The target is cinnamyl-alcohol dehydrogenase from Mesangiospermae.

Target sequence, possibly a single domain: MDGETGSCLGWAARDPSGVLSPHRFNRRVVGDDDVSLRITHCGVCFADYSWTRNKMGDSNYPLVPGHEIVGIVTEVGSNIKRFKIGDHVGVGTYVNSCRDCQYCNEKQEVHCSKGSVFTFNGLDSDGTITKGGYSSYIVVHERQGFLLLRFIKFRGVS

Starting minibinder, 93 residues: GPQDRPVRITLFVNDAGREEVHTMDVTVADLPQFIADFERDYGGKVSPGDVRFLVDMTGLREENSPVGIVLNVIEAIDQLLERQEEERRRRAQ

This is the structural model for those sequences.
Amino acid sequence: MDGETGSCLGWAARDPSGVLSPHRFNRRVVGDDDVSLRITHCGVCFADYSWTRNKMGDSNYPLVPGHEIVGIVTEVGSNIKRFKIGDHVGVGTYVNSCRDCQYCNEKQEVHCSKGSVFTFNGLDSDGTITKGGYSSYIVVHERQGFLLLRFIKFRGVS
Amino acid sequence: GPQDRPVRITLFVNDAGREEVHTMDVTVADLPQFIADFERDYGGKVSPGDVRFLVDMTGLREENSPVGIVLNVIEAIDQLLERQEEERRRRAQ
Repeated sequence: MDGETGSCLGWAARDPSGVLSPHRFNRRVVGDDDVSLRITHCGVCFADYSWTRNKMGDSNYPLVPGHEIVGIVTEVGSNIKRFKIGDHVGVGTYVNSCRDCQYCNEKQEVHCSKGSVFTFNGLDSDGTITKGGYSSYIVVHERQGFLLLRFIKFRGVS
Repeated sequence: GPQDRPVRITLFVNDAGREEVHTMDVTVADLPQFIADFERDYGGKVSPGDVRFLVDMTGLREENSPVGIVLNVIEAIDQLLERQEEERRRRAQ
């Protein structure tokens, strides 16, 4: 136990060696336009490797990577109509303003326009550094989530 | 020990437009053989962007690092594919 506290358990790099260690922290309270997801799976890709090792020169430690997130909705804000508790939801590269899409990850960006907030190592509106999907749960603005169809079940893939 | 605990991963490989899916349990001790098998099966056929890993996070515990194991695999695969691309470039000269 490293003695940190918080309701969210994550894995953070602490320096450019990229070695991950446990890190407890808090997520923001679910606001009216937010959803909370218990994370069941997270993708691991070149970006996660690059930022844990500060290859881009702008990593903020402790850094919790992960931007290909799959989870189950556990709480919804009062304005939420697109999701309900129990839905399977994905979250991608951004936690604000970027809509889902496989196309963004395939270099067909839908947009980002103004103030996209990366899922990890971004600067959120409250001045904190975002922490990504290598963690137990995440709170995102509803526009950053997308429903996963029943044909996409990672634990059921045979 | 903690390093012996396997991590359930799903590997997605885009091999010439076909997506192949492999689910396996991997420990730290398995990494050298995993990389050798990957080189045998996909070396020279795929690039780093064709490979994705999905890690089962439901067993997340403070005393192990399931995603750290996969990051080491990603690094090794990236280095392997980079070497193969460099060799191909040199042969074209």

Every structure and binding outcome here comes from computation, not experiment.

Q: What do p.Leu54Glu and p.Gln79Glu do to the binder's hold on the target?

A: They greatly enhance predicted binding, and this candidate becomes the running best. On the binder's third strand, Leu54 lies against target His41, Cys42 and Phe154, whereas Glu54 keeps only His41. Binder Phe12 also loses target Phe154. In the binder's second helix, Glu79 meets target Tyr49, where Gln79 has no lasting partner. That contact may help, but it hardly explains so large a gain, and neither substitution is tested alone.

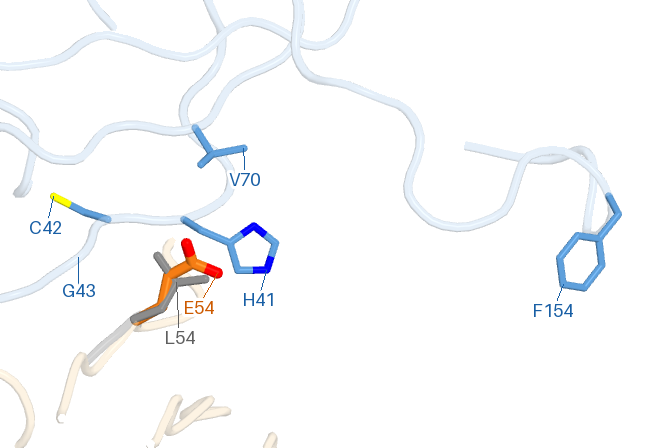
Binder p.Leu54Glu, with the old side chain gray, the new one orange, and target residues including His41, Cys42 and Phe154 blue. Here and below, any dashes link polar atoms that lie close in one sampled model; the text follows the consensus of the predictions, so the two can differ.

Q: Does p.Asn72Leu confer improved recognition of the target?

A: No, predicted recognition worsens, so Asn72 stays. From the binder's second helix, it rests against target Leu20 and hydrogen-bonds to the backbone of target Gly18 and Leu20. Leucine's side chain cannot form those bonds and finds no stable contact. Their loss probably outweighs a new contact between binder Ile74 and target Cys45.

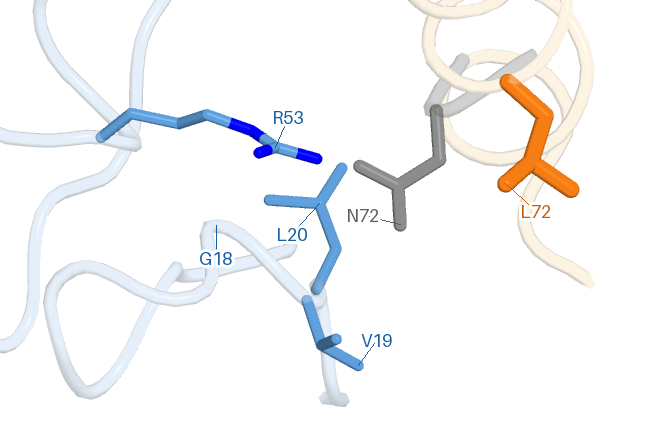
Binder p.Asn72Leu beside target Gly18, Val19 and Leu20.

Q: Do p.Arg61Leu and p.Glu63His leave binding unchanged?

A: No, predicted binding drops sharply, and both are discarded. In the binder's loop, Arg61 only grazes target Leu9, while Leu61 settles against target Leu9 and Ser136. Binder position 63 has no consistent partner before or after. Binder Glu54 and Ile74 also pick up target Gly43 and Phe46, respectively. These added contacts do not explain the drop.

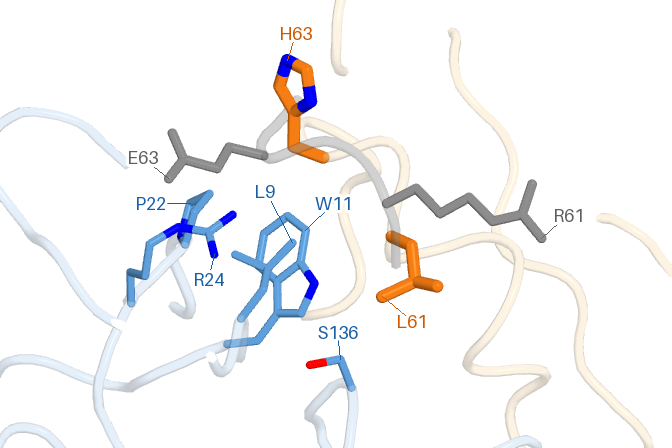
Binder p.Arg61Leu and p.Glu63His with target Leu9, Pro22, Arg24 and Ser136.

Q: Do p.Glu63Arg and p.Leu71Arg undermine what the running best does well?

A: Yes, they severely undermine modelled binding, and neither is kept. Leu71, in the binder's second helix, nestles against target Leu20 and Tyr134. Arg71 meets target Val19 instead, and the binder shifts position. Binder loop residue 63 remains unengaged. A charge may suit leucine's hydrophobic site poorly, though the pairing leaves the cause open.

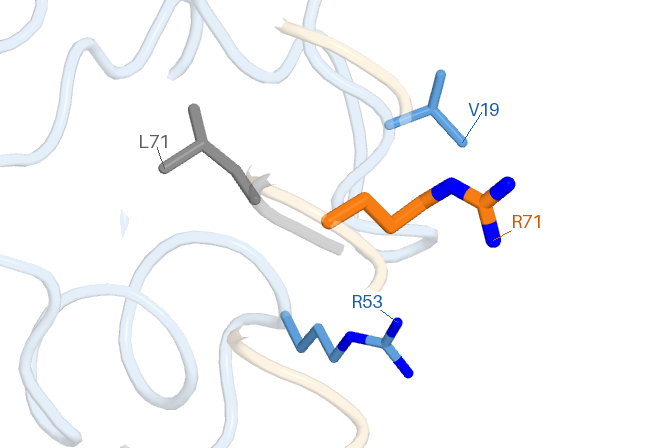
Binder p.Leu71Arg near target Val19 and Arg53, with the old binder overlaid on the new pose.

Q: Do p.Thr58Ser and p.Glu75Tyr make this a better binder?

A: No, it is predicted to bind about as well, so the running best stands. In the binder's loop, Ser58 keeps threonine's contact with target Thr40 and adds a backbone hydrogen bond to it. In the second helix, binder Glu75 touches target Asp48, Tyr49 and Tyr134, with a salt bridge to target Arg53 and a hydrogen bond to Tyr134. Tyr75 trades Arg53 and Tyr134 for target Leu20 and Val44.

Elsewhere, binder Glu54 gains target Gly43, binder Val55 gains target Tyr134, and binder Glu79 hydrogen-bonds to target Tyr49. Gains and losses may roughly cancel.

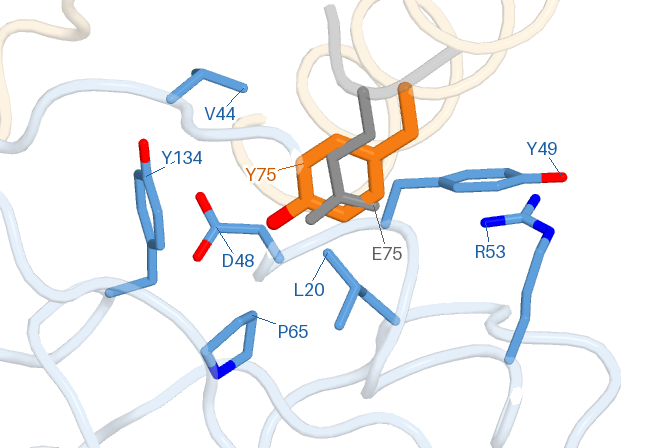
Binder p.Glu75Tyr among target Leu20, Val44, Asp48, Tyr49, Arg53 and Tyr134.

Q: What does p.Glu62Ile do to binding?

A: It greatly impairs predicted binding, so Glu62 remains. This binder loop residue only brushes target Leu9, whereas isoleucine sits against target Leu9 and Pro22. The contacts do not account for the loss. Perhaps a branched, nonpolar side chain suits the loop's shape or exposure poorly.

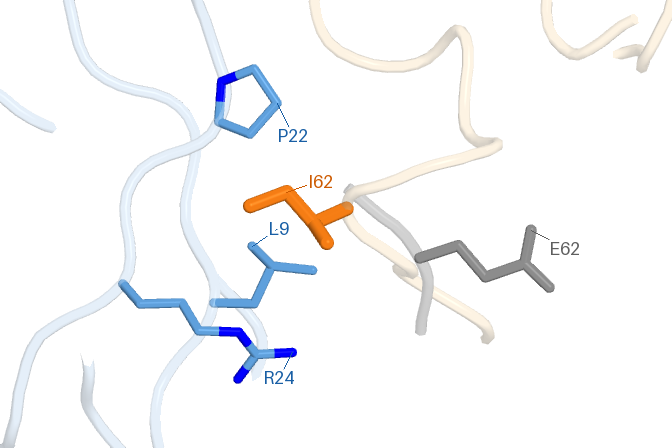
Binder p.Glu62Ile beside target Leu9, Pro22 and Arg24.

Q: Do p.Leu71Met and p.Glu75Lys improve recognition of the target?

A: No, computed recognition worsens, and the candidate is set aside. In the binder's second helix, Met71 keeps target Tyr134 but exchanges Leu20 for Asp48 and Tyr49. Binder Lys75 retains only target Tyr49 as a packing partner and puts a positive charge near target Arg53, where glutamate forms a salt bridge. Repulsion is a plausible cause, though not an isolated one. The decline comes despite binder Pro48 and Val51 reaching target Phe46, and binder Leu60 reaching target Leu9.

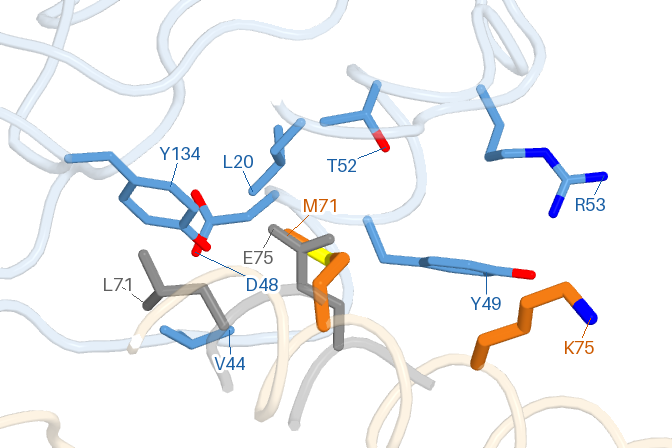
Binder p.Leu71Met and p.Glu75Lys with target Leu20, Asp48, Tyr49, Arg53 and Tyr134.

Q: Is binding unchanged by p.Phe12Met and p.Glu75Met?

A: No, predicted binding goes up, and both join the running best. Position 12, on the binder's first strand, holds no target contact with either side chain. Binder Met75 keeps glutamate's packing against target Asp48, Tyr49 and Tyr134 without its salt bridge or hydrogen bond. A neutral, flexible chain may fit better beside an acid and two aromatic rings, but position 12 could also contribute.

Meanwhile, binder Pro48 gains target Phe46 and binder Asp78 gains target Tyr49. Binder Val67 loses target Trp11, and binder Arg61 approaches the like charge of target Arg38.

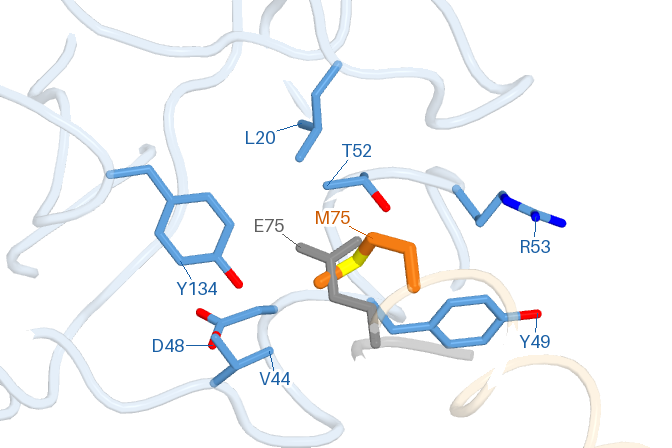
Binder p.Glu75Met among target Asp48, Tyr49, Arg53 and Tyr134.

Q: Do p.Gly68Ala and p.Ile74Thr undermine the running best?

A: Yes, expected binding falls steeply, and both are dropped. In the binder's second helix, Ala68 loses glycine's faint contact with target Trp11. Binder Thr74 still touches target Val44, but offers it a smaller, more polar surface than isoleucine, which may be a poorer match.

Binder Glu62 gains target Leu9 and a salt bridge to target Arg24, while binder Pro48, Arg61 and Glu63 part from target Phe46, Arg38 and Pro22, respectively. Either substitution could drive this rearrangement.

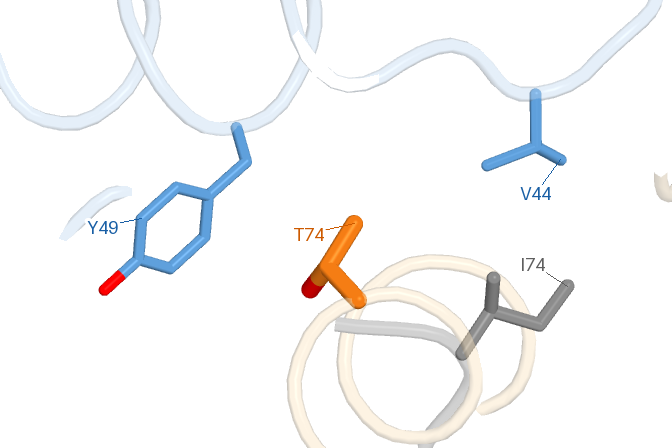
Binder p.Ile74Thr near target Val44 and Tyr49, with the old binder overlaid on the new pose.

Q: Does p.Arg61Gln make a better binder?

A: No, the prediction is much the same, and Arg61 stays. In the binder's loop, glutamine gives up both the packing and the like-charge encounter with target Arg38, and only skims target Leu9, Arg24 and Ser136. Relief from repulsion may offset the lost packing, or neither may matter much.

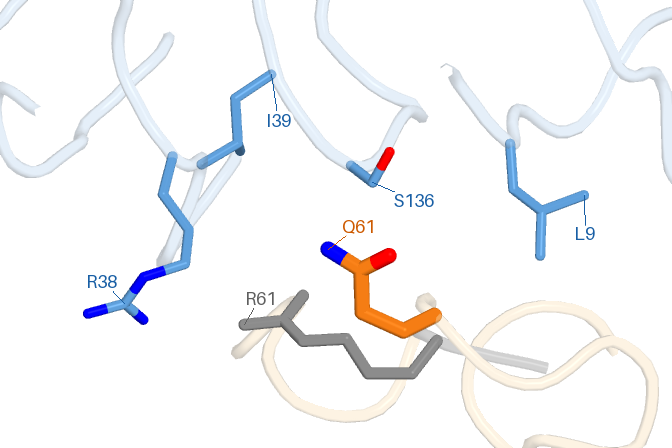
Binder p.Arg61Gln with target Leu9, Arg38 and Ser136.

Q: What effect does p.Leu60Ala have on binding?

A: It leaves predicted binding about level and is not adopted. Binder loop residue Leu60 touches target Trp11 and Ser135. Alanine keeps only Trp11, which binder Ser65 now also reaches. Leucine's bulk seems dispensable, perhaps because the loop compensates.

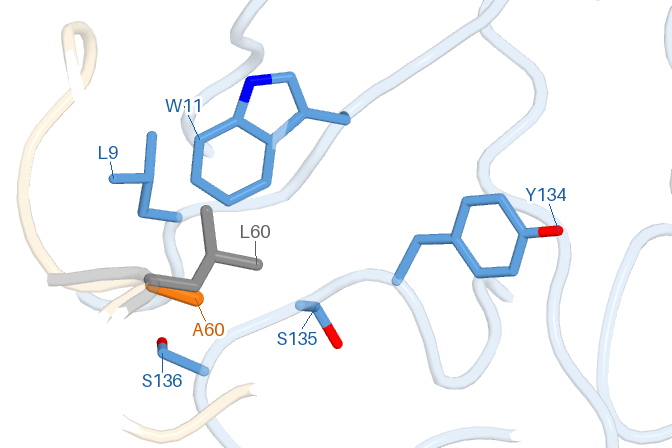
Binder p.Leu60Ala beside target Trp11 and Ser135.

Q: Do p.Asp56Leu and p.Met75Glu confer improved recognition?

A: No, predicted recognition is far worse, and neither is retained. In the running best, strand residue Asp56 lightly touches target Thr40 and His41, and binder Met75 lies against target Asp48, Tyr49 and Tyr134. The candidate cannot be placed reliably on the target, so its contacts are unknown. Earlier designs dock with Glu75, which casts suspicion on Leu56 without proving it responsible.

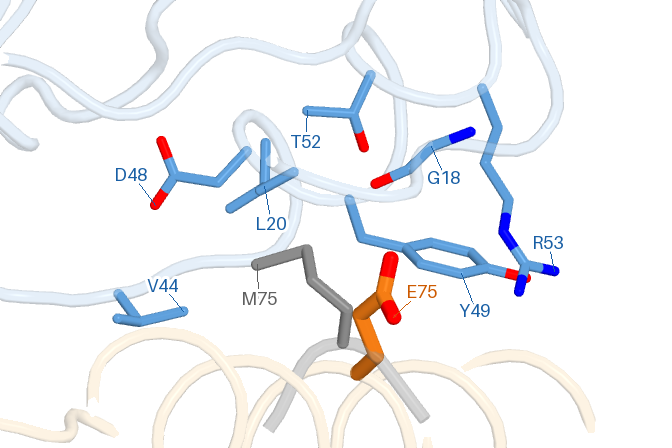
Binder p.Met75Glu with target Leu20, Asp48, Tyr49 and Arg53.

Q: Does p.Asp78Phe leave binding unchanged?

A: No, computed binding goes up, making this candidate the running best. In the binder's second helix, Asp78 touches target Phe46 and Tyr49. Phenylalanine keeps both and extends to target Val44 and Cys45. This substitution earns the credit alone, probably because its ring covers a largely nonpolar patch without the cost of burying a charge.

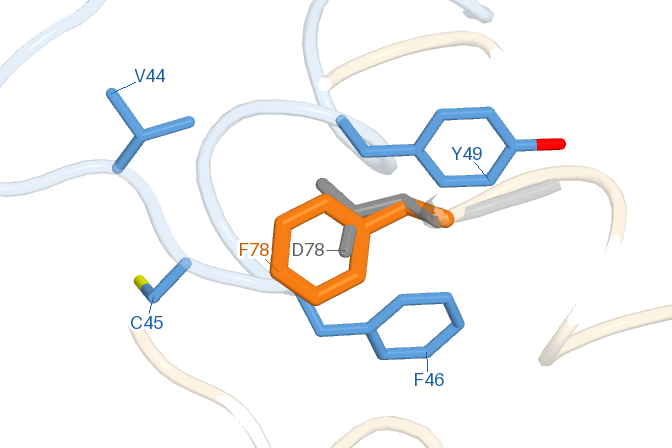
Binder p.Asp78Phe among target Val44, Cys45, Phe46 and Tyr49.

Q: Do p.Glu63Phe and p.Met75His undermine what the running best does well?

A: No, the candidate keeps pace in predicted binding, though it is not carried forward. Binder loop residue Glu63 by now touches target Leu9 and Pro22 and forms a salt bridge with target Arg24, all of which Phe63 loses. Binder His75 keeps methionine's contacts with target Leu20, Tyr49 and Tyr134, swaps Asp48 for Thr52, and hydrogen-bonds to Tyr134. A gain in the helix could be masking a loss in the loop.

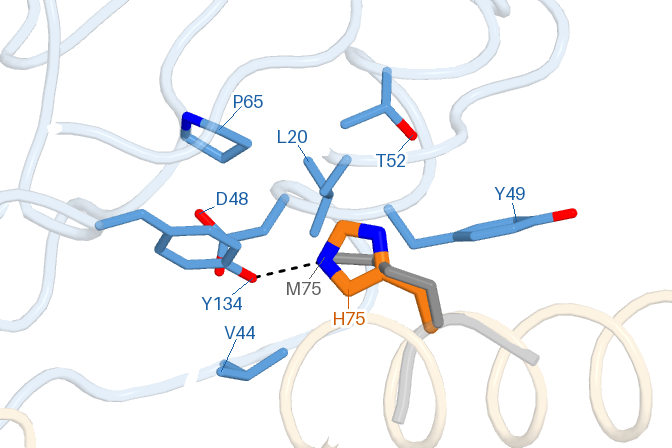
Binder p.Met75His with target Leu20, Asp48, Tyr49, Thr52 and Tyr134.

Q: Do p.Ile35Ala and p.Ile69Leu make this a better binder?

A: No, modelled binding is about the same, and the running best stands. These positions, in the binder's first and second helices, have no persistent target contact before or after, which may explain the tolerance. Binder Glu63 loses its salt bridge to target Arg24 at no evident cost.

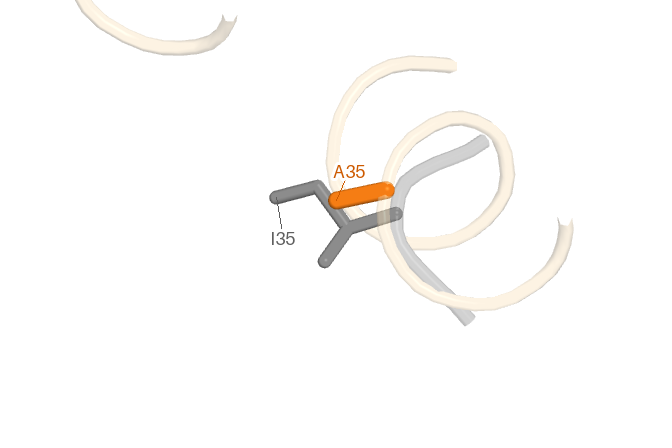
Binder p.Ile35Ala, with no target residue near enough to draw.

The overall best carries p.Phe12Met, p.Leu54Glu, p.Glu75Met, p.Asp78Phe and p.Gln79Glu. It is predicted to bind far better than the start, with a confidently modelled interface.

Final sequence: GPQDRPVRITLMVNDAGREEVHTMDVTVADLPQFIADFERDYGGKVSPGDVRFEVDMTGLREENSPVGIVLNVIMAIFELLERQEEERRRRAQ

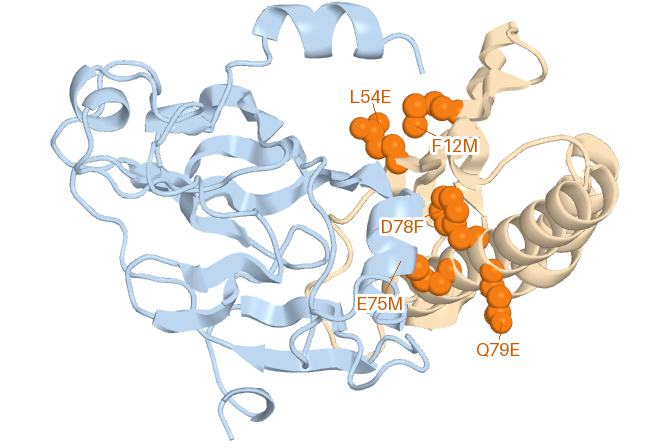
The final complex, with the target pale blue, the binder pale orange and side chains that differ from the start as orange spheres.

The predictions favor a binder that pairs backbone to backbone with the target: binder Phe53, Val55 and Met57 hydrogen-bond to target Val44, Cys42 and Thr40, respectively. Alongside, binder Arg52 pairs with target Glu68, and binder Glu54 rests on target His41.

On the binder's second helix, they favor an aromatic ring at 78 against target Phe46 and Tyr49, an uncharged residue such as methionine at 75, and asparagine at 72 to bond with the target backbone. Hydrophobic binder Leu71 and Ile74 appear worth keeping, although they are only changed in paired substitutions. Binder Glu79 and Glu82 supply negative charges for target Arg53 and Lys55.

The predictions suggest avoiding positive charge at binder positions 71 and 75, and caution with leucine at 56. The binder's loop tolerates Ala60 or Gln61, but added hydrophobic contact there brings no predicted reward: the candidates carrying Leu61 or Ile62 touch more of the target and fare far worse.